Scientist: Which surface of the target does this nanobody cover? The target is a bacterial UBP-type domain-containing protein, and these are the sequences.

Target: MEDKNTYCEHLAGDQFKTTRTKVCEECVKTGSTWNHLRLCQTCGTVLCCNASPNRHAQKHFEATGHPVVTSILPKPWSKFAWCYVDKVKRLLKQSNNSNINKPKKENL

Starting nanobody: QVQLVETGGGLVQPGGSLRLSCTASGYTDEFTIMNWVRQAPGKGLEWLSGINAHDGDTWYVDSVKGRFTISRDNAKNTLYLQMNSLQPDDTAVYFCARGELTDGPEYRIAYWGQGTQVTVSS

Predicted complex (target, then binder):
Amino acid sequence: MEDKNTYCEHLAGDQFKTTRTKVCEECVKTGSTWNHLRLCQTCGTVLCCNASPNRHAQKHFEATGHPVVTSILPKPWSKFAWCYVDKVKRLLKQSNNSNINKPKKENL
Amino acid sequence: QVQLVETGGGLVQPGGSLRLSCTASGYTDEFTIMNWVRQAPGKGLEWLSGINAHDGDTWYVDSVKGRFTISRDNAKNTLYLQMNSLQPDDTAVYFCARGELTDGPEYRIAYWGQGTQVTVSS
């Protein structure tokens, strides 16, 4: 993969929404299941990922044009933002919050 | 080309310890997660633990918290799993696995080692 020099205006800010919602808001209407969740940064709706049967976050982008989602922890994956328009991703997890007490041999 | 090679498996008595190693090659980025996954006889794959290759954050399935520790030595390109207080139901083939975040985006296990057998028995 190329380095992160590709600029995406939709991901450029430092302000990202958070949520306490832990369900796909569309899947629960039908009793469907999901794998992982995404949080729409335009409207705050929580929707299932592309590995889920219904792929509600992708469908939401296709219907609304809302460009950015973020991942929702606590899954083992790093927190990230994704822009559907520019197809660019950005890591949001800051080492200072999660790594302050961990031994380090060197930066990566 | 990414290659993953596990070592350190073997026979251990209940209550014993083993340290598994995985020598990994290939470039990693800030989204790469290295994982340990096991498969007990006649069972499916069970994800155990992961570590982000760049920031060192770690994750564990609840059943191994406090007994297993994932770590990485960047100088040696080596992933470790320290396994303590082993019990017979920890018997399995243990795999080192590399996960990546695709552009779609999805985390997927993209590369697997061949596995190393761990047997916990008297």

Colleague: It covers strands carrying the target's R38, F80, W82 and K89 to L91, plus loops around N50 and W77. Numbering runs sequentially along each chain, with no antibody scheme. All the structures and binding outcomes here are computed, and none is measured.

Scientist: What does I33->L do in the binder's CDR1, where isoleucine rests against the target's W77?

Colleague: The mutant is predicted to bind more weakly, so the start remains our working design. No reliable pose emerges. Leucine is the same size but branches differently, which suggests that shape matters here.

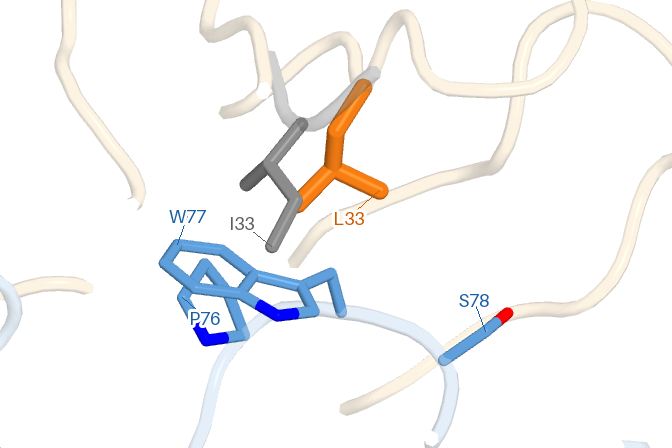
I33->L near target P76, W77 and S78, with the old side chain gray, the new one orange and target residues blue. Dashes in these pictures mark polar contacts in a single prediction; only those that persist from model to model count as bonds in the text.

Scientist: In CDR3, the binder's Y107 lies against the target's W77 and F80. What about Y107->K?

Colleague: By the model it is far less likely to bind, and tyrosine stays. The binder's placement becomes uncertain. A flexible, charged lysine is probably a poor substitute for a ring among aromatic neighbors.

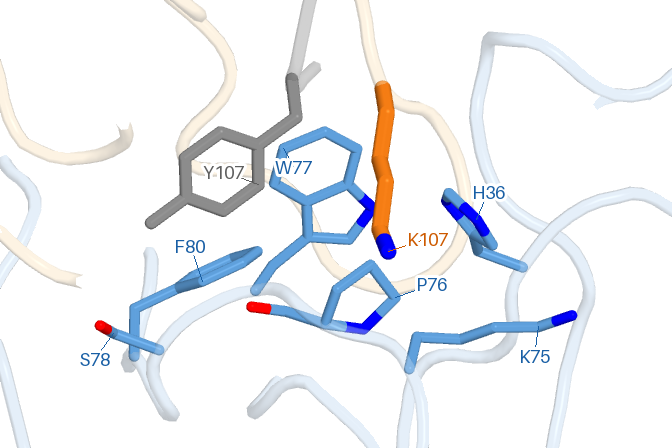
Y107->K, with target residues including W77, S78 and F80.

Scientist: The backbone of G104 in CDR3 hydrogen-bonds to the target's N50. How does G104->D fare?

Colleague: It is predicted to bind more tightly and becomes the working design. Aspartate both touches and hydrogen-bonds to N50. The pose shifts, adding a backbone hydrogen bond from binder T102 to target K89, among other contacts, so the benefit may be spread along the loop.

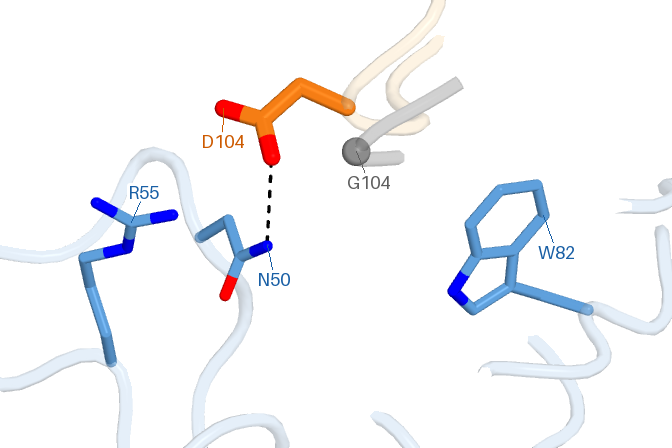
G104->D beside target N50, R55 and W82.

Scientist: And D104->L, replacing that aspartate against the target's N50?

Colleague: The swap is predicted to be helpful and is carried forward. Leucine bonds to N50 through its backbone, and in the shifted pose binder N52 regains a hydrogen bond to target S78. A charge seems unnecessary here, and the gain may come from how the binder settles.

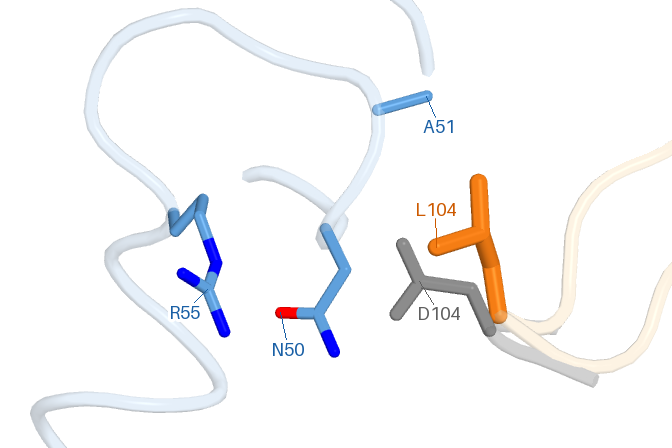
D104->L with target N50, A51 and R55.

Scientist: Back at the binder's I33, which touches the target's W77, what happens with I33->V?

Colleague: Predicted binding is much weaker, so isoleucine stays. The model cannot place this mutant with confidence. Valine is a carbon smaller and may leave W77 too loosely supported in this design.

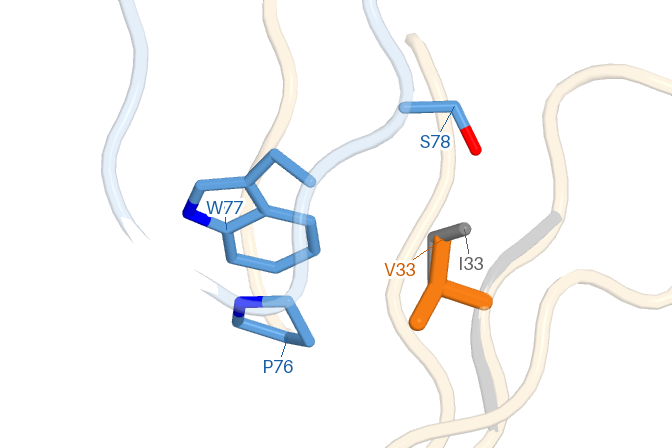
I33->V near target P76, W77 and S78.

Scientist: The binder's Y107 now contacts target L73, W77, S78 and F80, and hydrogen-bonds to the S78 backbone. What does Y107->L give?

Colleague: A mutant far less likely to bind, by the model, and it is set aside. It has no dependable pose. Leucine lacks both the ring and the hydroxyl, so being hydrophobic is apparently not enough.

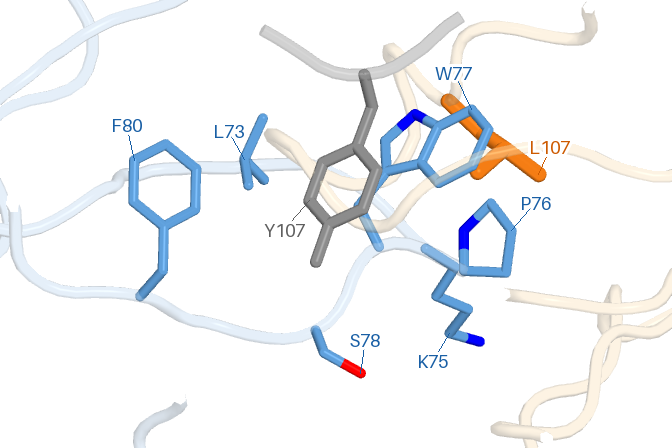
Y107->L among target residues including L73, W77, S78 and F80.

Scientist: D55 in CDR2 grazes the target's L91 and K93. What about D55->G?

Colleague: That is predicted to be very harmful, and aspartate is retained. No clear docking results, and such faint contacts don't explain the loss. Glycine might make the loop too flexible.

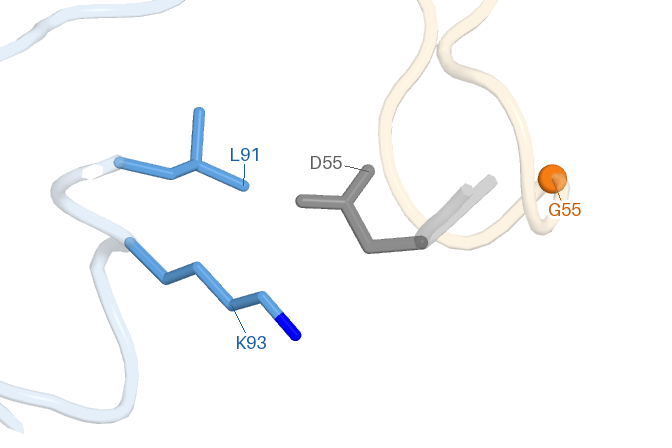
D55->G with target L91 and K93.

Scientist: G99 in CDR3 just brushes the target's W77. How does G99->A turn out?

Colleague: The model makes it more likely to bind, and it joins the working design. Alanine sits against W77, plausibly filling a small gap with its methyl group. The binder also shifts: its E30 and F31 reach target S78, and F31 meets target F80, though some other contacts go.

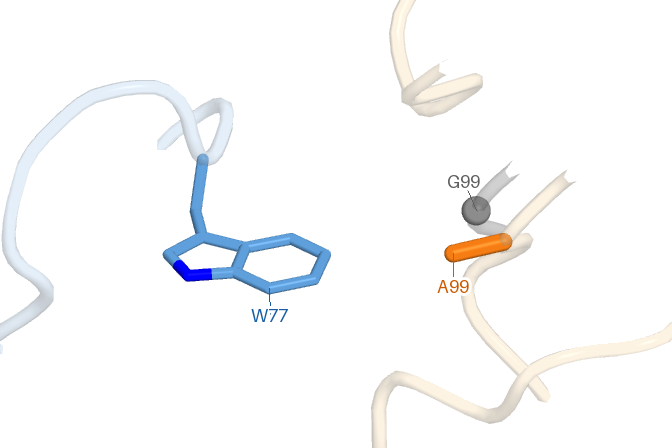
G99->A beside target W77.

Scientist: The binder's P105, in CDR3, nestles against target F80 and W82, and its backbone hydrogen-bonds to target R38. What does P105->F do?

Colleague: It is predicted to bind far more weakly, so proline stays. Phenylalanine keeps those contacts and adds target K89, but the pose moves and binder E30 and F31 lose target S78. Proline's compact, rigid ring probably sets a loop shape that suits the rest of the interface.

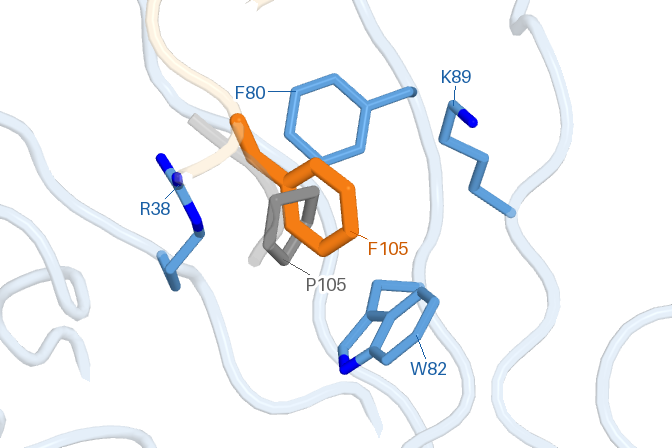
P105->F with target R38, F80, W82 and K89.

Scientist: Nearby, the binder's D103 forms a salt bridge with the target's K89. And D103->E?

Colleague: The swap is predicted to be harmful and is dropped. In a shifted pose, glutamate only skims target K89 and W82, and the salt bridge is gone. The charge is unchanged, so the extra length likely misplaces it.

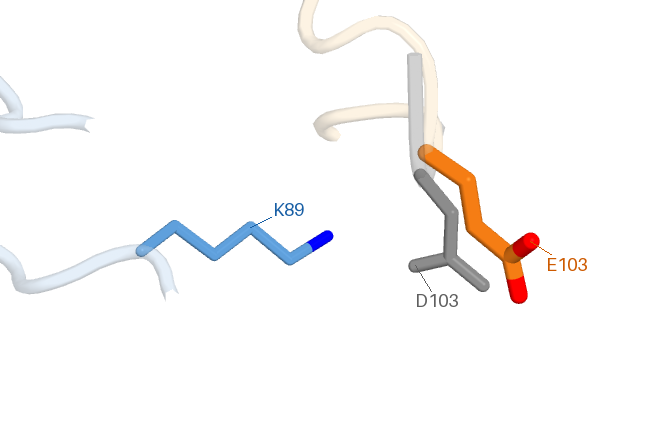
D103->E next to target K89.

Scientist: What about Y107->H, where the binder's tyrosine meets target L73, W77 and F80 and bonds to the S78 backbone?

Colleague: Binding is much less likely, by the model, and tyrosine remains. The pose is unresolved. Histidine is aromatic, but its smaller, more polar ring may be unable to cover that surface and reach the same backbone.

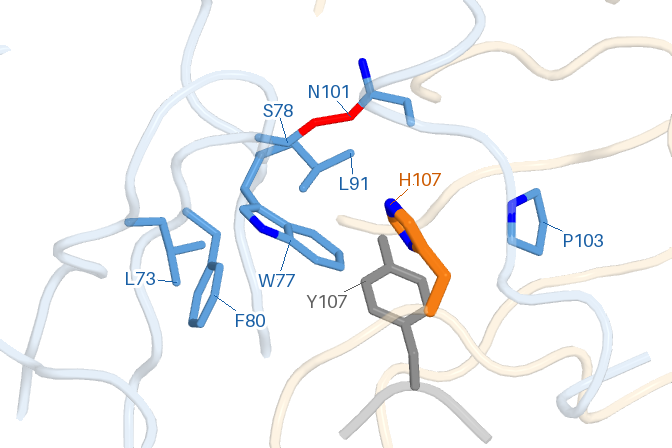
Y107->H with target residues including L73, W77, S78 and F80.

Scientist: The binder's I33 now touches both P76 and W77 of the target. What does I33->V do in this working design?

Colleague: Here it is predicted to bind more tightly, and it is kept. Valine holds both contacts, while binder W47 leaves target W77. Only G99->A separates this mutant from the earlier valine one, so the effect depends on that swap. Perhaps alanine's support of W77 makes a smaller side chain at 33 the better fit.

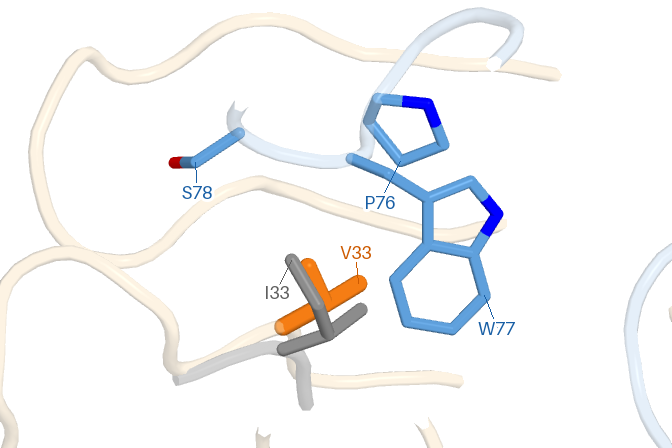
I33->V alongside target P76, W77 and S78.

Scientist: The binder's L104 has its backbone hydrogen bond to target N50. What happens on going back, with L104->D?

Colleague: Predicted binding is about the same, so leucine stays. Aspartate keeps the backbone bond and adds side-chain contact and hydrogen bonding with N50, perhaps offset by the cost of shedding water. Leucine's earlier advantage seems to depend on the surrounding sequence.

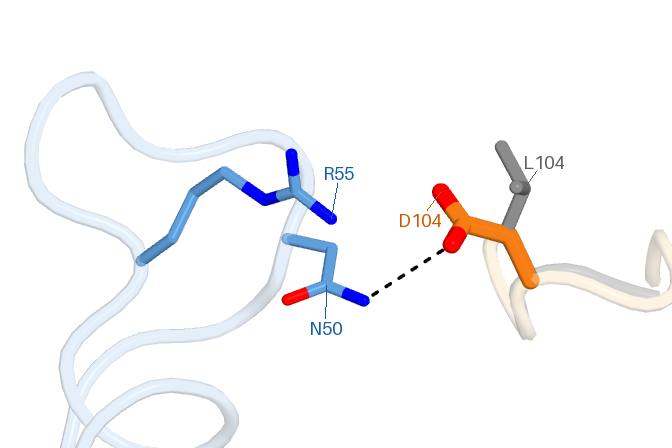
L104->D with target N50 and R55.

Scientist: And Y107->V, replacing the binder's ring against target L73, W77 and F80 and its bond to the S78 backbone?

Colleague: Far weaker binding is predicted, and the working design is unchanged. The model finds no convincing arrangement. Short, branched valine presumably cannot span the patch, and its side chain offers no hydrogen bond.

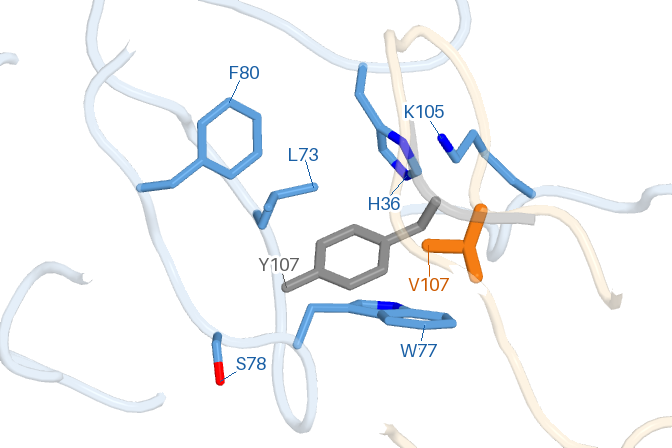
Y107->V with target residues including L73, W77 and F80.

Scientist: T28 in CDR1 has no lasting contact with the target. How does T28->P fare?

Colleague: It is predicted to be harmless but no improvement, so threonine stays. Proline also makes no consistent contact. Binder F31 loses target S78 and F80, which suggests those particular contacts are dispensable.

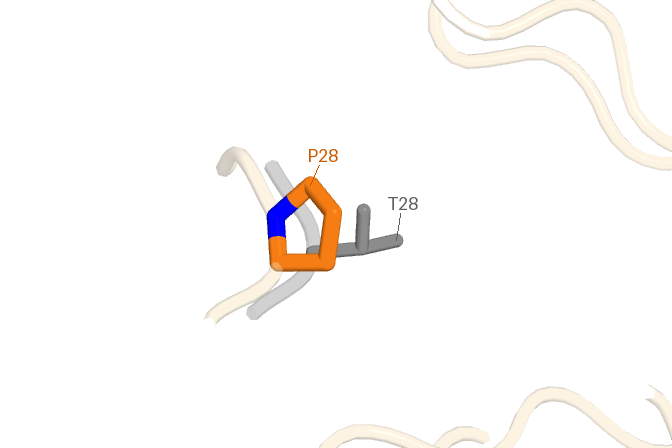
T28->P, with no target residue close enough to draw.

Scientist: I109 in CDR3 also lacks a regular partner on the target. What about I109->Y?

Colleague: The model makes that mutant far less likely to bind, and it is discarded. Tyrosine finds no stable partner either, yet the pose shifts and binder E106 loses its hydrogen bond to the backbone of target A51. The larger ring may disturb CDR3 from within, though direct contacts give no explanation.

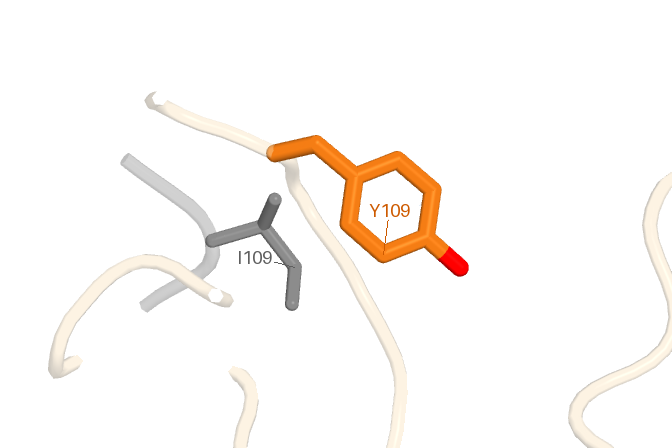
I109->Y, with the old binder laid onto the new pose and no target residue near enough to show.

Scientist: L101 in CDR3 leans on the target's F80 and K89. What does L101->W do?

Colleague: It is predicted to be very harmful, so leucine is retained. There is no trustworthy pose to inspect, but tryptophan is plausibly too bulky for that space.

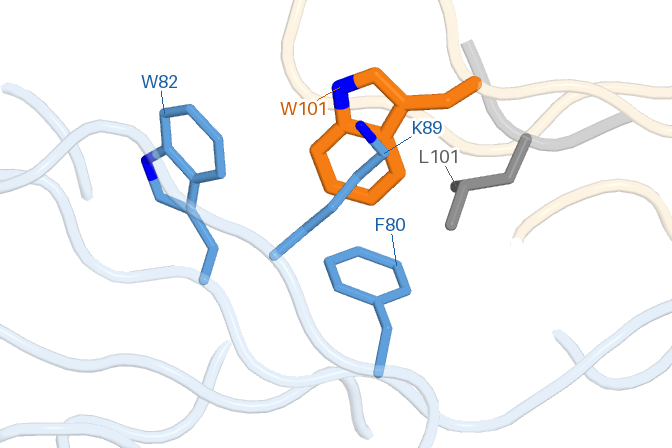
L101->W near target F80, W82 and K89.

Scientist: N52 in CDR2 touches the target's P76, and hydrogen-bonds to its backbone and to target S78. And N52->S?

Colleague: The mutant is predicted to bind much more weakly, and asparagine stays. Serine scarcely reaches S78, and as the pose shifts, binder E30 and F31 lose it too. CDR3 gains contacts, but these apparently cannot make up for asparagine's hold on the target loop.

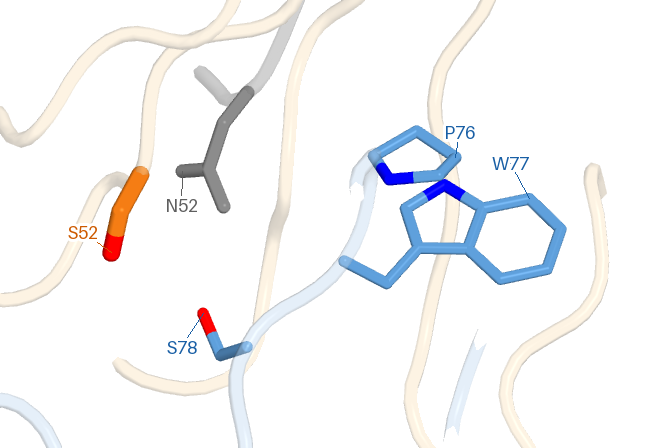
N52->S with target P76, W77 and S78.

Scientist: E106 in CDR3 forms a salt bridge with target R38, lies along target C49 to A51, and hydrogen-bonds to the N50 and A51 backbone. What about E106->W?

Colleague: By the model it is far less likely to bind, so glutamate remains. No well-defined complex appears. Tryptophan is bulky and uncharged, and probably cannot replace that polar network.

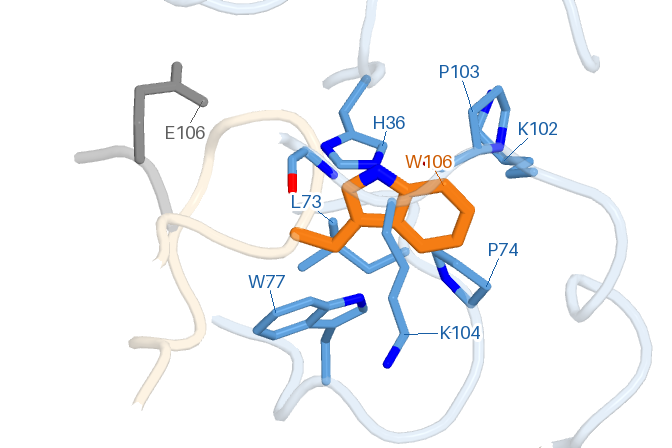
E106->W, with target residues including H36, L73 and W77.

Scientist: Which design comes out best overall?

Colleague: The one carrying I33->V, G99->A and G104->L, which is predicted to bind far more tightly than the start and has a confidently modelled interface.

Its sequence is: QVQLVETGGGLVQPGGSLRLSCTASGYTDEFTVMNWVRQAPGKGLEWLSGINAHDGDTWYVDSVKGRFTISRDNAKNTLYLQMNSLQPDDTAVYFCARAELTDLPEYRIAYWGQGTQVTVSS

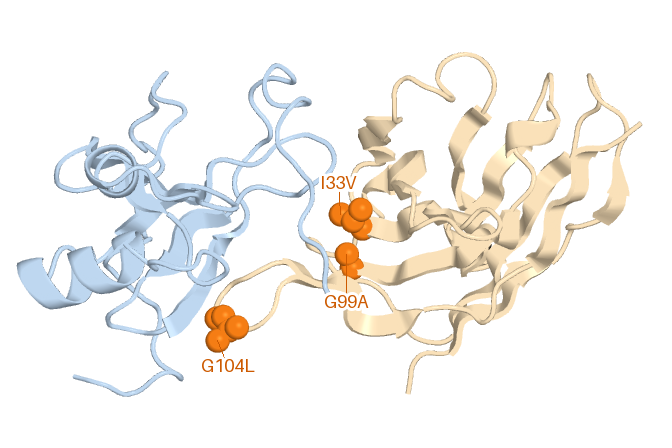
The whole final complex, with the target pale blue, the binder pale orange and the side chains that differ from the start as orange spheres.

Scientist: So what does this target want from a binder?

Colleague: The predictions favor a CDR3 fitted closely to the target's aromatic W77, F80 and W82, with tyrosine at 107, compact proline at 105 and leucine at 101. Around target W77 they favor alanine at binder position 99 with valine at 33, the valine helping only when the alanine is present.

They also favor polar side chains of the proper reach: binder E106 for target R38 and the N50 loop, binder N52 for target P76 and S78, and aspartate over glutamate at binder position 103. The binder's position 104 is more tolerant, accepting leucine or aspartate while its backbone meets target N50.

On the binder, they argue against replacing Y107, adding large rings at 101, 105, 106 or 109, and shortening N52. D55 and I109 are also best kept, since a residue that hardly meets the target can still matter greatly to predicted binding.